Student: The target is a STAS-like domain-containing protein, and the site is a mostly helical surface with a little loop and strand.

Its sequence is: MTTSTFEFHMGKLETKMATRPNGQAFLEDVLVALSLYEEVVIDFADRAPTPSFADQCLGSLAAQLGLTAFKQRVKLKNVSPSARPLVKHVILSRAAIVSPDTAYS

The starting minibinder, 78 residues long, is: SETARTLDALMPALREYDAIADRINEGIRRGRAEGRTADVEELERELRAVEAPISTLEALINKYAPMLAEELGTTEIF

Computed backbone of the complex, before any changes:
């Protein structure tokens, strides 16, 4: 049928794409959207996140989903060309993180 | 590559300083709730001092990330 999709427009957010706390708040919003929709689109409006913001929201998201699910469920649009290397590095490096948790059961 | 290894070292350093800032902000929130005005003022000074290394690390990361892309010949995320 059709893929259910939610789109975040970063140019319309009052919150700057800077600081790790703001990245955490955005991560929480994205996770809620992923619980409701098959796909999330993040439109960066040709802006550049700071490294702390990108690492906290995109990096943590990649670590939680893994690279395969990230590629399937998260689409990035209009990332400023100057920020693409940062965003790529954050996603790929964090997606490779092995879960530290060991099950008791 | 050396550029990738440099970025891999800078990111954890940034996380460590962000964690220090987080703990200071928690102390500020607690001190305000408890009416400890002098303690809050001291923590606010410490927070400003931590913000300088964070800014420096972010500038370095923003310097090296494009260099890595140039080495790889692509900026495509996927």
């Amino acid at each position: 049928m059709t893929t259910s999709t939610f789109e975040f427009h970063m140019g319309k957010l009052e919150t700057k794409m800077a600081t790790r706390p703001n990245g955490q708040a955005f991560l929480e919003d994205v996770l809620v959207a992923l619980s409701l929709y098959e796909e999330v689109v993040i439109d960066f409006a040709d802006r550049a996140p700071t490294p702390s913001f990108a690492d906290q929201c995109l990096g943590s998201l990649a670590a939680q989903l893994g690279l395969t699910a990230f590629k399937q469920r998260v689409k990035l649009k209009n990332v400023s060309p100057s920020a693409r290397p940062l965003v790529k590095h954050v996603i790929l490096s964090r997606a490779a993180i092995v879960s530290p948790d060991t099950a008791y059961s | 590559s050396e550029t990738a290894r440099t970025l891999d070292a800078l990111m954890p350093a940034l996380r460590e300083y962000d964690a220090i800032a987080d703990r200071i902000n928690e102390g500020i929130r607690r001190g305000r709730a408890e009416g400890r005005t002098a303690d809050v003022e001291e923590l606010e000074r410490e927070l400003r001092a931590v913000e300088a290394p964070i800014s420096t690390l972010e500038a370095l990361i923003n310097k090296y990330a494009p260099m890595l892309a140039e080495e790889l010949g692509t900026t495509e995320i996927f």

How do they meet?

Tutor: Two binder helices lie across the target's Arg20, its Thr50 to Asp55 stretch, and its helix bearing Pro85 and His89. The binder's tail reaches a largely nonpolar patch around the target's Phe70. These structures are computed, and every effect on binding is a prediction rather than a measurement.

Student: Is the binder mutant E58D predicted to bind more strongly?

Tutor: No, its predicted binding is far weaker. The binder's Glu58, in helix 2, hydrogen-bonds to the target's Thr50 and to both the side chain and backbone of Ser52. Aspartate still touches the target's Pro51 but makes none of those bonds. It has the same charge, so its shorter reach is the likely problem.

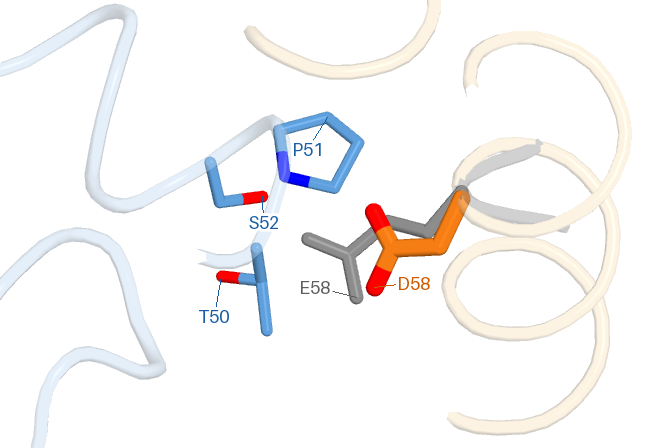
E58D beside the target's Thr50, Pro51 and Ser52, with the old side chain gray, the new one orange and target residues blue. Dashes in these pictures mark polar contacts in a single prediction; the text follows the consensus of the predictions, so the two can differ.

Student: Would one expect E58D+N62E to bind less well than the current lead?

Tutor: Yes, much weaker binding is expected. The binder's Asp58 again lacks the hydrogen bonds, while its Glu62 merely rests against the target's Pro51, as asparagine does. A nearby carboxylate apparently cannot stand in for Glu58.

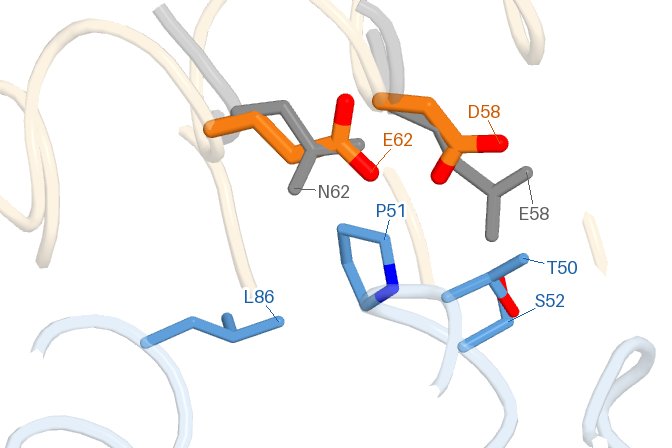
E58D+N62E near the target's Thr50, Pro51, Ser52 and Leu86.

Student: True or false: D18H and the current lead should bind about equally.

Tutor: False; the mutant is predicted to bind far worse. The binder's Asp18, in helix 1, forms a salt bridge with the target's Arg20 and a hydrogen bond with its Ser52. Histidine hydrogen-bonds to both but is mostly neutral, and the bridge disappears. The binder's Asp22 pairs with that arginine instead, seemingly without making up the loss.

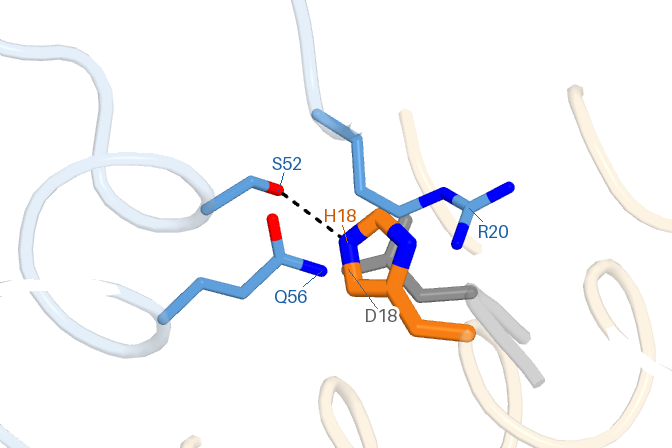
D18H with the target's Arg20, Ser52 and Gln56.

Student: Does A65Q+T75W give a stronger predicted binder?

Tutor: No, it is modelled as a weaker one. The binder's Ala65 sits against the target's Pro85 and Leu86; glutamine leaves Pro85 and hydrogen-bonds to the target backbone at Ser82 and Leu86. The binder's Thr75 only grazes the surface, whereas tryptophan covers the target's Val87, Lys88 and Ile91. However, the binder's Glu76 loses its backbone hydrogen bond to Lys88. The added bulk may displace the tail, though neither mutation can be blamed alone.

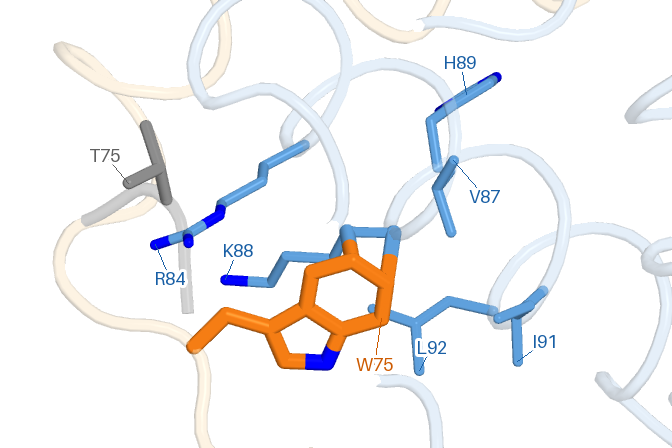
T75W, with the old binder laid onto the new pose, near the target's Val87, Lys88 and Ile91.

Student: Is M11F+A38E expected to bind less well than the current lead?

Tutor: No, it is expected to bind better, and this becomes the current lead, with both mutations kept. The binder's Met11 touches the target's Asp55, while phenylalanine also reaches its His89 and Val90. Binder position 38 has no steady target contact either way. The ring filling space is the likelier explanation, but the two mutations are not separated.

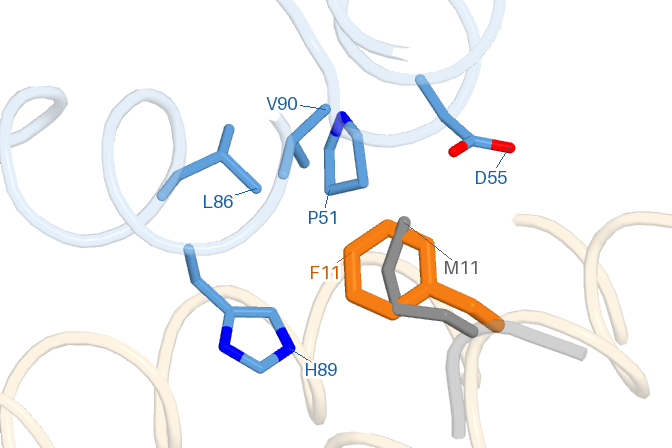
M11F among the target's Asp55, His89 and Val90.

Student: Suppose I claim L14Y is predicted to bind about as well as the current lead. Does that hold?

Tutor: No, its computed binding is far worse. The binder's Leu14 nestles against the target's Pro51 and Ser52. Tyrosine may be too large there, but the mutant cannot be placed reliably on the target, so that remains a guess.

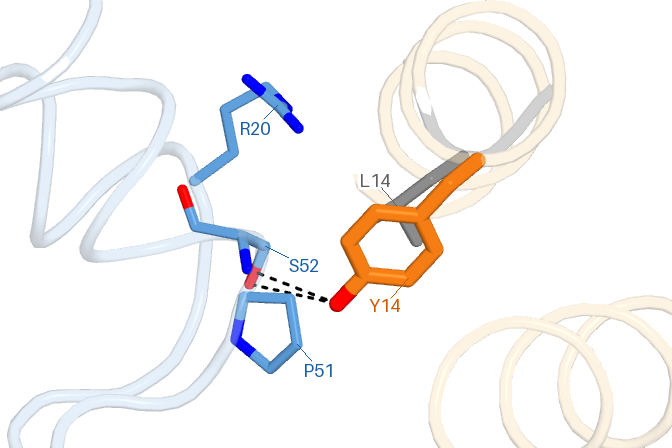
L14Y near the target's Arg20, Pro51 and Ser52.

Student: Is A69R modelled as a tighter binder?

Tutor: No, it is modelled as a weaker one. Alanine and arginine both touch the target's Pro85. Some contacts appear elsewhere, but the binder's Glu76 loses its backbone bond, and its Ile77 trades the target's Leu76 and Val87 for Leu92. The long side chain finds no charged partner and may unsettle the tail.

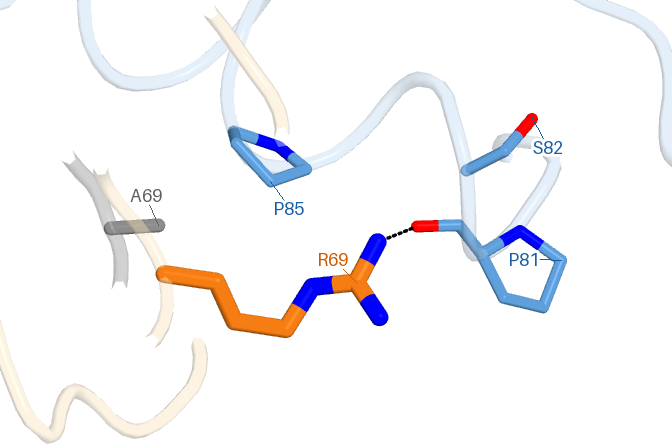
A69R beside the target's Pro81, Ser82 and Pro85.

Student: Should we expect D18E to fall behind the current lead?

Tutor: Yes, it is expected to bind far less well. Glutamate keeps the salt bridge to the target's Arg20 and the hydrogen bond to its Ser52, yet the binder's Leu14 comes off the target's Pro51. The extra length may nudge helix 1, though the contacts hardly explain so large a drop.

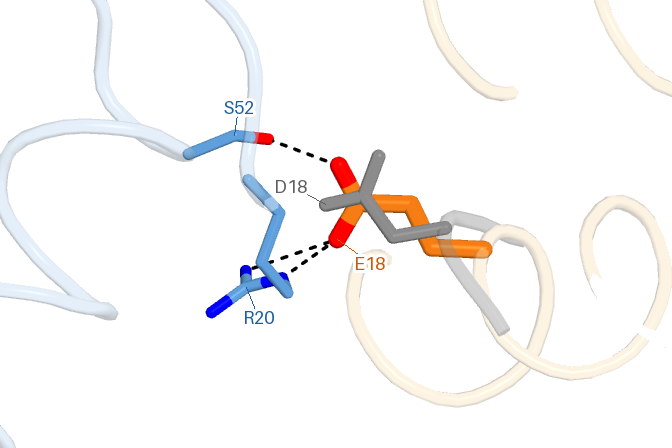
D18E with the target's Arg20 and Ser52.

Student: N62P leaves predicted binding about the same: true or false?

Tutor: False; predicted binding is much worse. Both residues touch the target's Pro51, so the contacts offer little explanation. Proline lacks the backbone hydrogen that a helix needs, and it probably distorts the binder's helix 2 just one turn from Glu58.

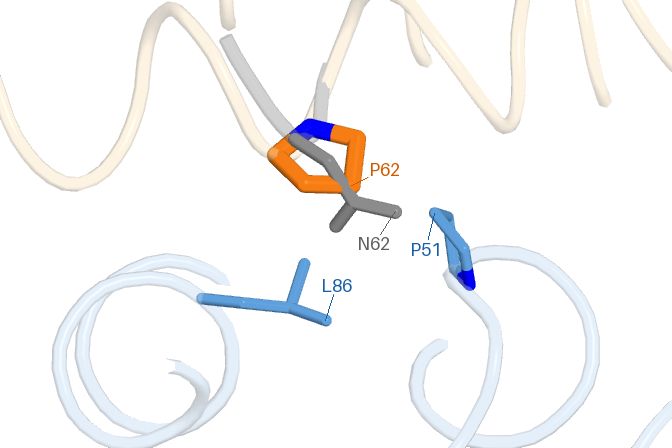
N62P next to the target's Pro51 and Leu86.

Student: Is F11E+I61H expected to bind more strongly?

Tutor: No, its computed binding is far weaker. In the current lead, Phe11 lies against the target's Asp55, His89 and Val90, and Ile61 against the target's Pro51. The mutant has no trustworthy bound arrangement. Making both nonpolar side chains polar, with one negative charge beside Asp55, plausibly hurts, but their shares are unknown.

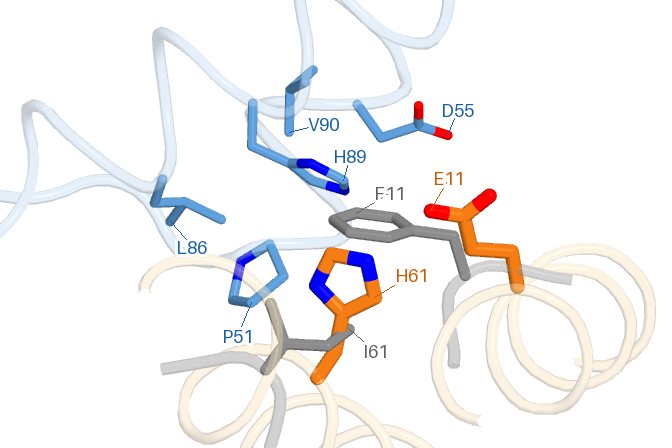
F11E+I61H around the target's Pro51, Asp55, His89 and Val90.

Student: Would one expect a loss of binding with D8E+F11Y?

Tutor: Yes, a large loss is predicted. The binder's Asp8 hydrogen-bonds to the target's His89, while glutamate finds no lasting partner. Tyrosine keeps the phenylalanine's contacts, but the tail shifts and loses its backbone bond to the target's Lys88. The missing bonds could be responsible, as could the cost of burying a hydroxyl.

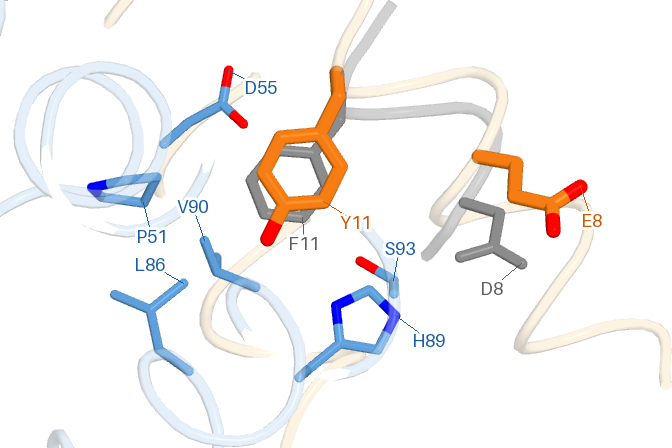
D8E+F11Y near the target's Asp55, His89 and Val90.

Student: My claim is that L7I+D8N roughly matches the current lead. True?

Tutor: False; it is predicted to bind far worse. Binder residue 7 still touches the target's His89, and residue 8 still hydrogen-bonds to it. Despite some gains elsewhere, the binder's Phe11 leaves that histidine, and its Ala65 and Ala69 leave the target's Pro85. Altered branching or the lost charge may reseat the helices.

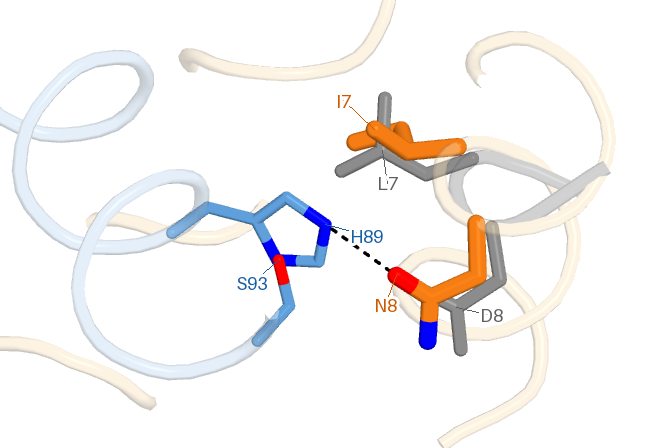
L7I+D8N beside the target's His89 and Ser93.

Student: Does R15D strengthen predicted binding?

Tutor: No, predicted binding weakens greatly. The binder's Arg15 sits near the target's like-charged Arg20 and Arg94, but forms a salt bridge with its Asp55. Aspartate bridges to Arg20 instead, and the binder's Asp8 loses its bond to the target's His89. Pairing with Asp55 seems to matter more than relieving the repulsion.

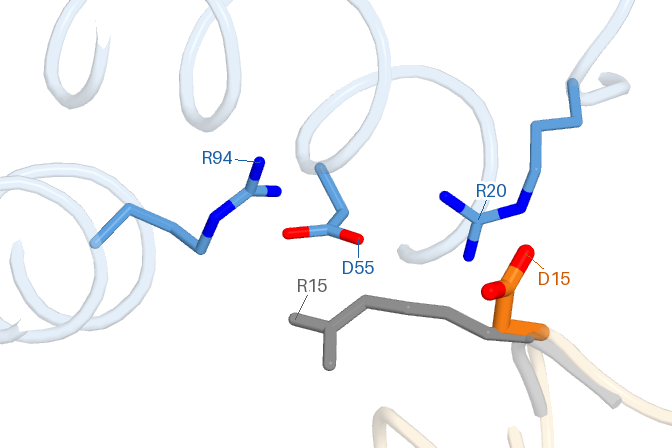
R15D among the target's Arg20, Asp55 and Arg94.

Student: Would you expect A69F to bind less well than the current lead?

Tutor: Yes, it is expected to bind more weakly. Alanine touches only the target's Pro85, while phenylalanine adds its Lys88, His89 and Tyr104, and the binder's Ile77 loses touch with Lys88. As with arginine, bulk here may compete with the tail. More contact need not mean a better fit.

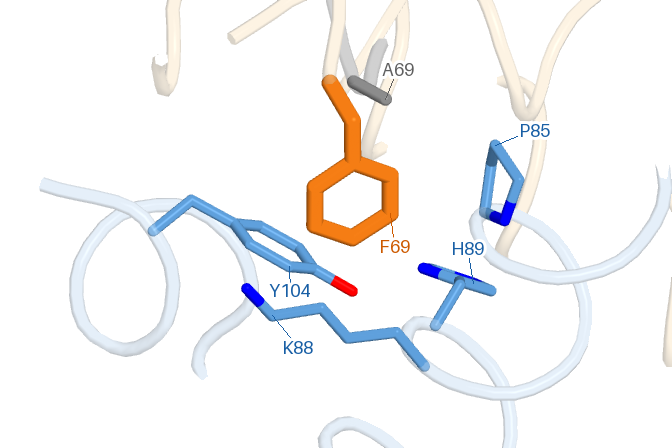
A69F with the target's Pro85, Lys88, His89 and Tyr104.

Student: True or false: N62M+F78S is predicted to bind about as well as the current lead.

Tutor: False; its modelled binding is worse. Methionine keeps the target's Pro51 and adds its Leu86. The binder's Phe78 lies against the target's Leu67, Phe70, Lys71 and Ile91, of which serine retains only Lys71. Uncovering that patch is a plausible cost, but the binder's Asp18 also loses its salt bridge, and neither mutation appears alone.

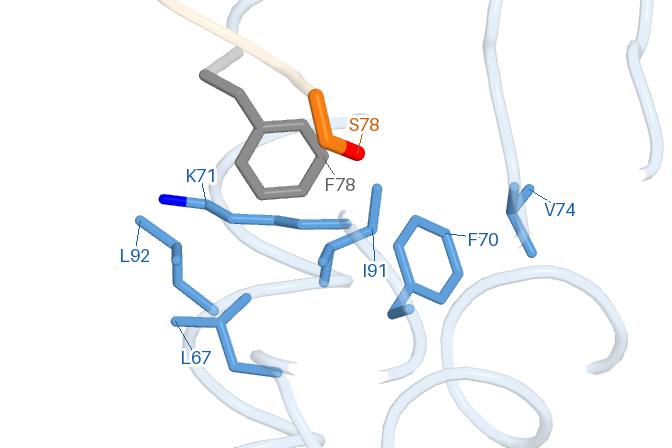
F78S near the target's Leu67, Phe70, Lys71 and Ile91.

Student: Is R15Y+D18E a stronger binder in the predictions?

Tutor: No, it is predicted to be a far weaker one. Tyrosine stays against the target's Arg20 and removes the like-charge crowding, but gives up the bridge to its Asp55. Glutamate keeps the aspartate's partners, while the binder's Leu14 again leaves the target's Pro51. D18E alone already fares badly, so the tyrosine's own effect is unclear.

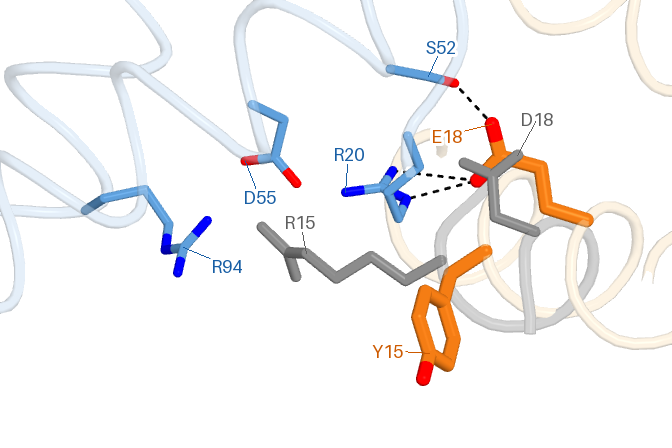
R15Y+D18E with the target's Arg20, Ser52, Asp55 and Arg94.

Student: Is D18Q expected to bind less well than the current lead?

Tutor: Yes, its predicted binding is much weaker. Glutamine keeps the hydrogen bond to the target's Ser52 but cannot form a salt bridge with its Arg20, which again pairs with the binder's Asp22. Together with histidine and glutamate, this suggests that binder position 18 needs both negative charge and short length.

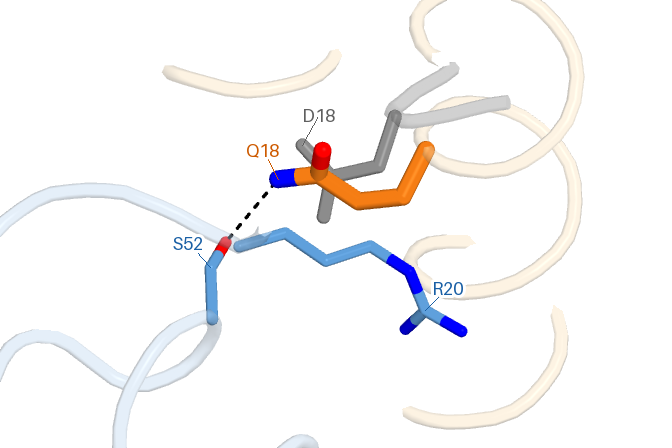
D18Q beside the target's Arg20 and Ser52.

Student: I claim P66Q and the current lead are modelled as binding about equally. True or false?

Tutor: False; the mutant is predicted to bind better and becomes the current lead. Proline and glutamine both just brush the target's Pro85, though the binder's Thr75 now settles against it. Removing a proline may relax helix 2 and help seat the tail; the direct contacts explain little.

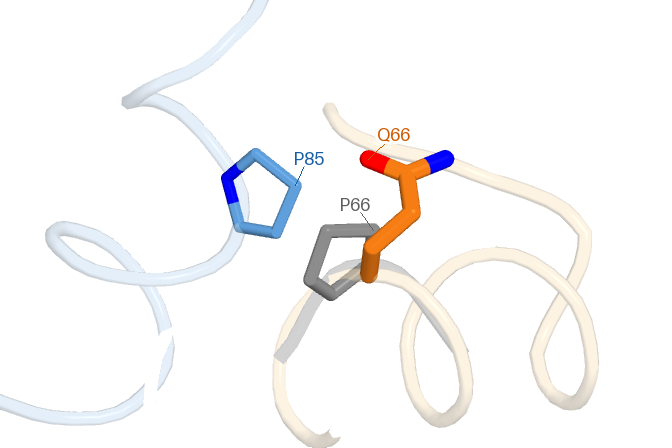
P66Q near the target's Pro85.

Student: Which design comes out best overall?

Tutor: The one carrying M11F+A38E+P66Q, which has a confidently modelled interface and is predicted to bind better than the starting design.

Its sequence is: SETARTLDALFPALREYDAIADRINEGIRRGRAEGRTEDVEELERELRAVEAPISTLEALINKYAQMLAEELGTTEIF

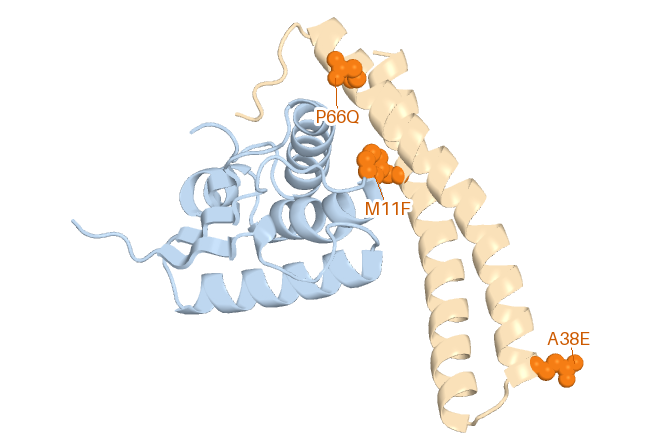
The whole final complex, with the target pale blue, the binder pale orange and side chains that differ from the start as orange spheres.

Student: So what does this target want from a binder?

Tutor: The predictions favor precisely sized polar side chains: Glu58 reaching the target's Thr50 and Ser52, Asp18 meeting its Arg20 and Ser52, Arg15 pairing with its Asp55, and probably Asp8 bonding to its His89.

Around these, they favor nonpolar binder residues: Phe11 against the target's Val90, Leu14 and Ile61 against its Pro51, and Ile77 and Phe78 over the patch around its Phe70 and Val87. Of those, only Leu14 is tested alone, and Ile77 is never varied.

They also favor a small alanine at binder position 69, and perhaps 65, facing the target's Pro85. They argue against proline at binder positions 62 and 66, bulk that may crowd the tail, and swapping aspartate and glutamate at 18 or 58, where reach appears to matter even when the charge is unchanged.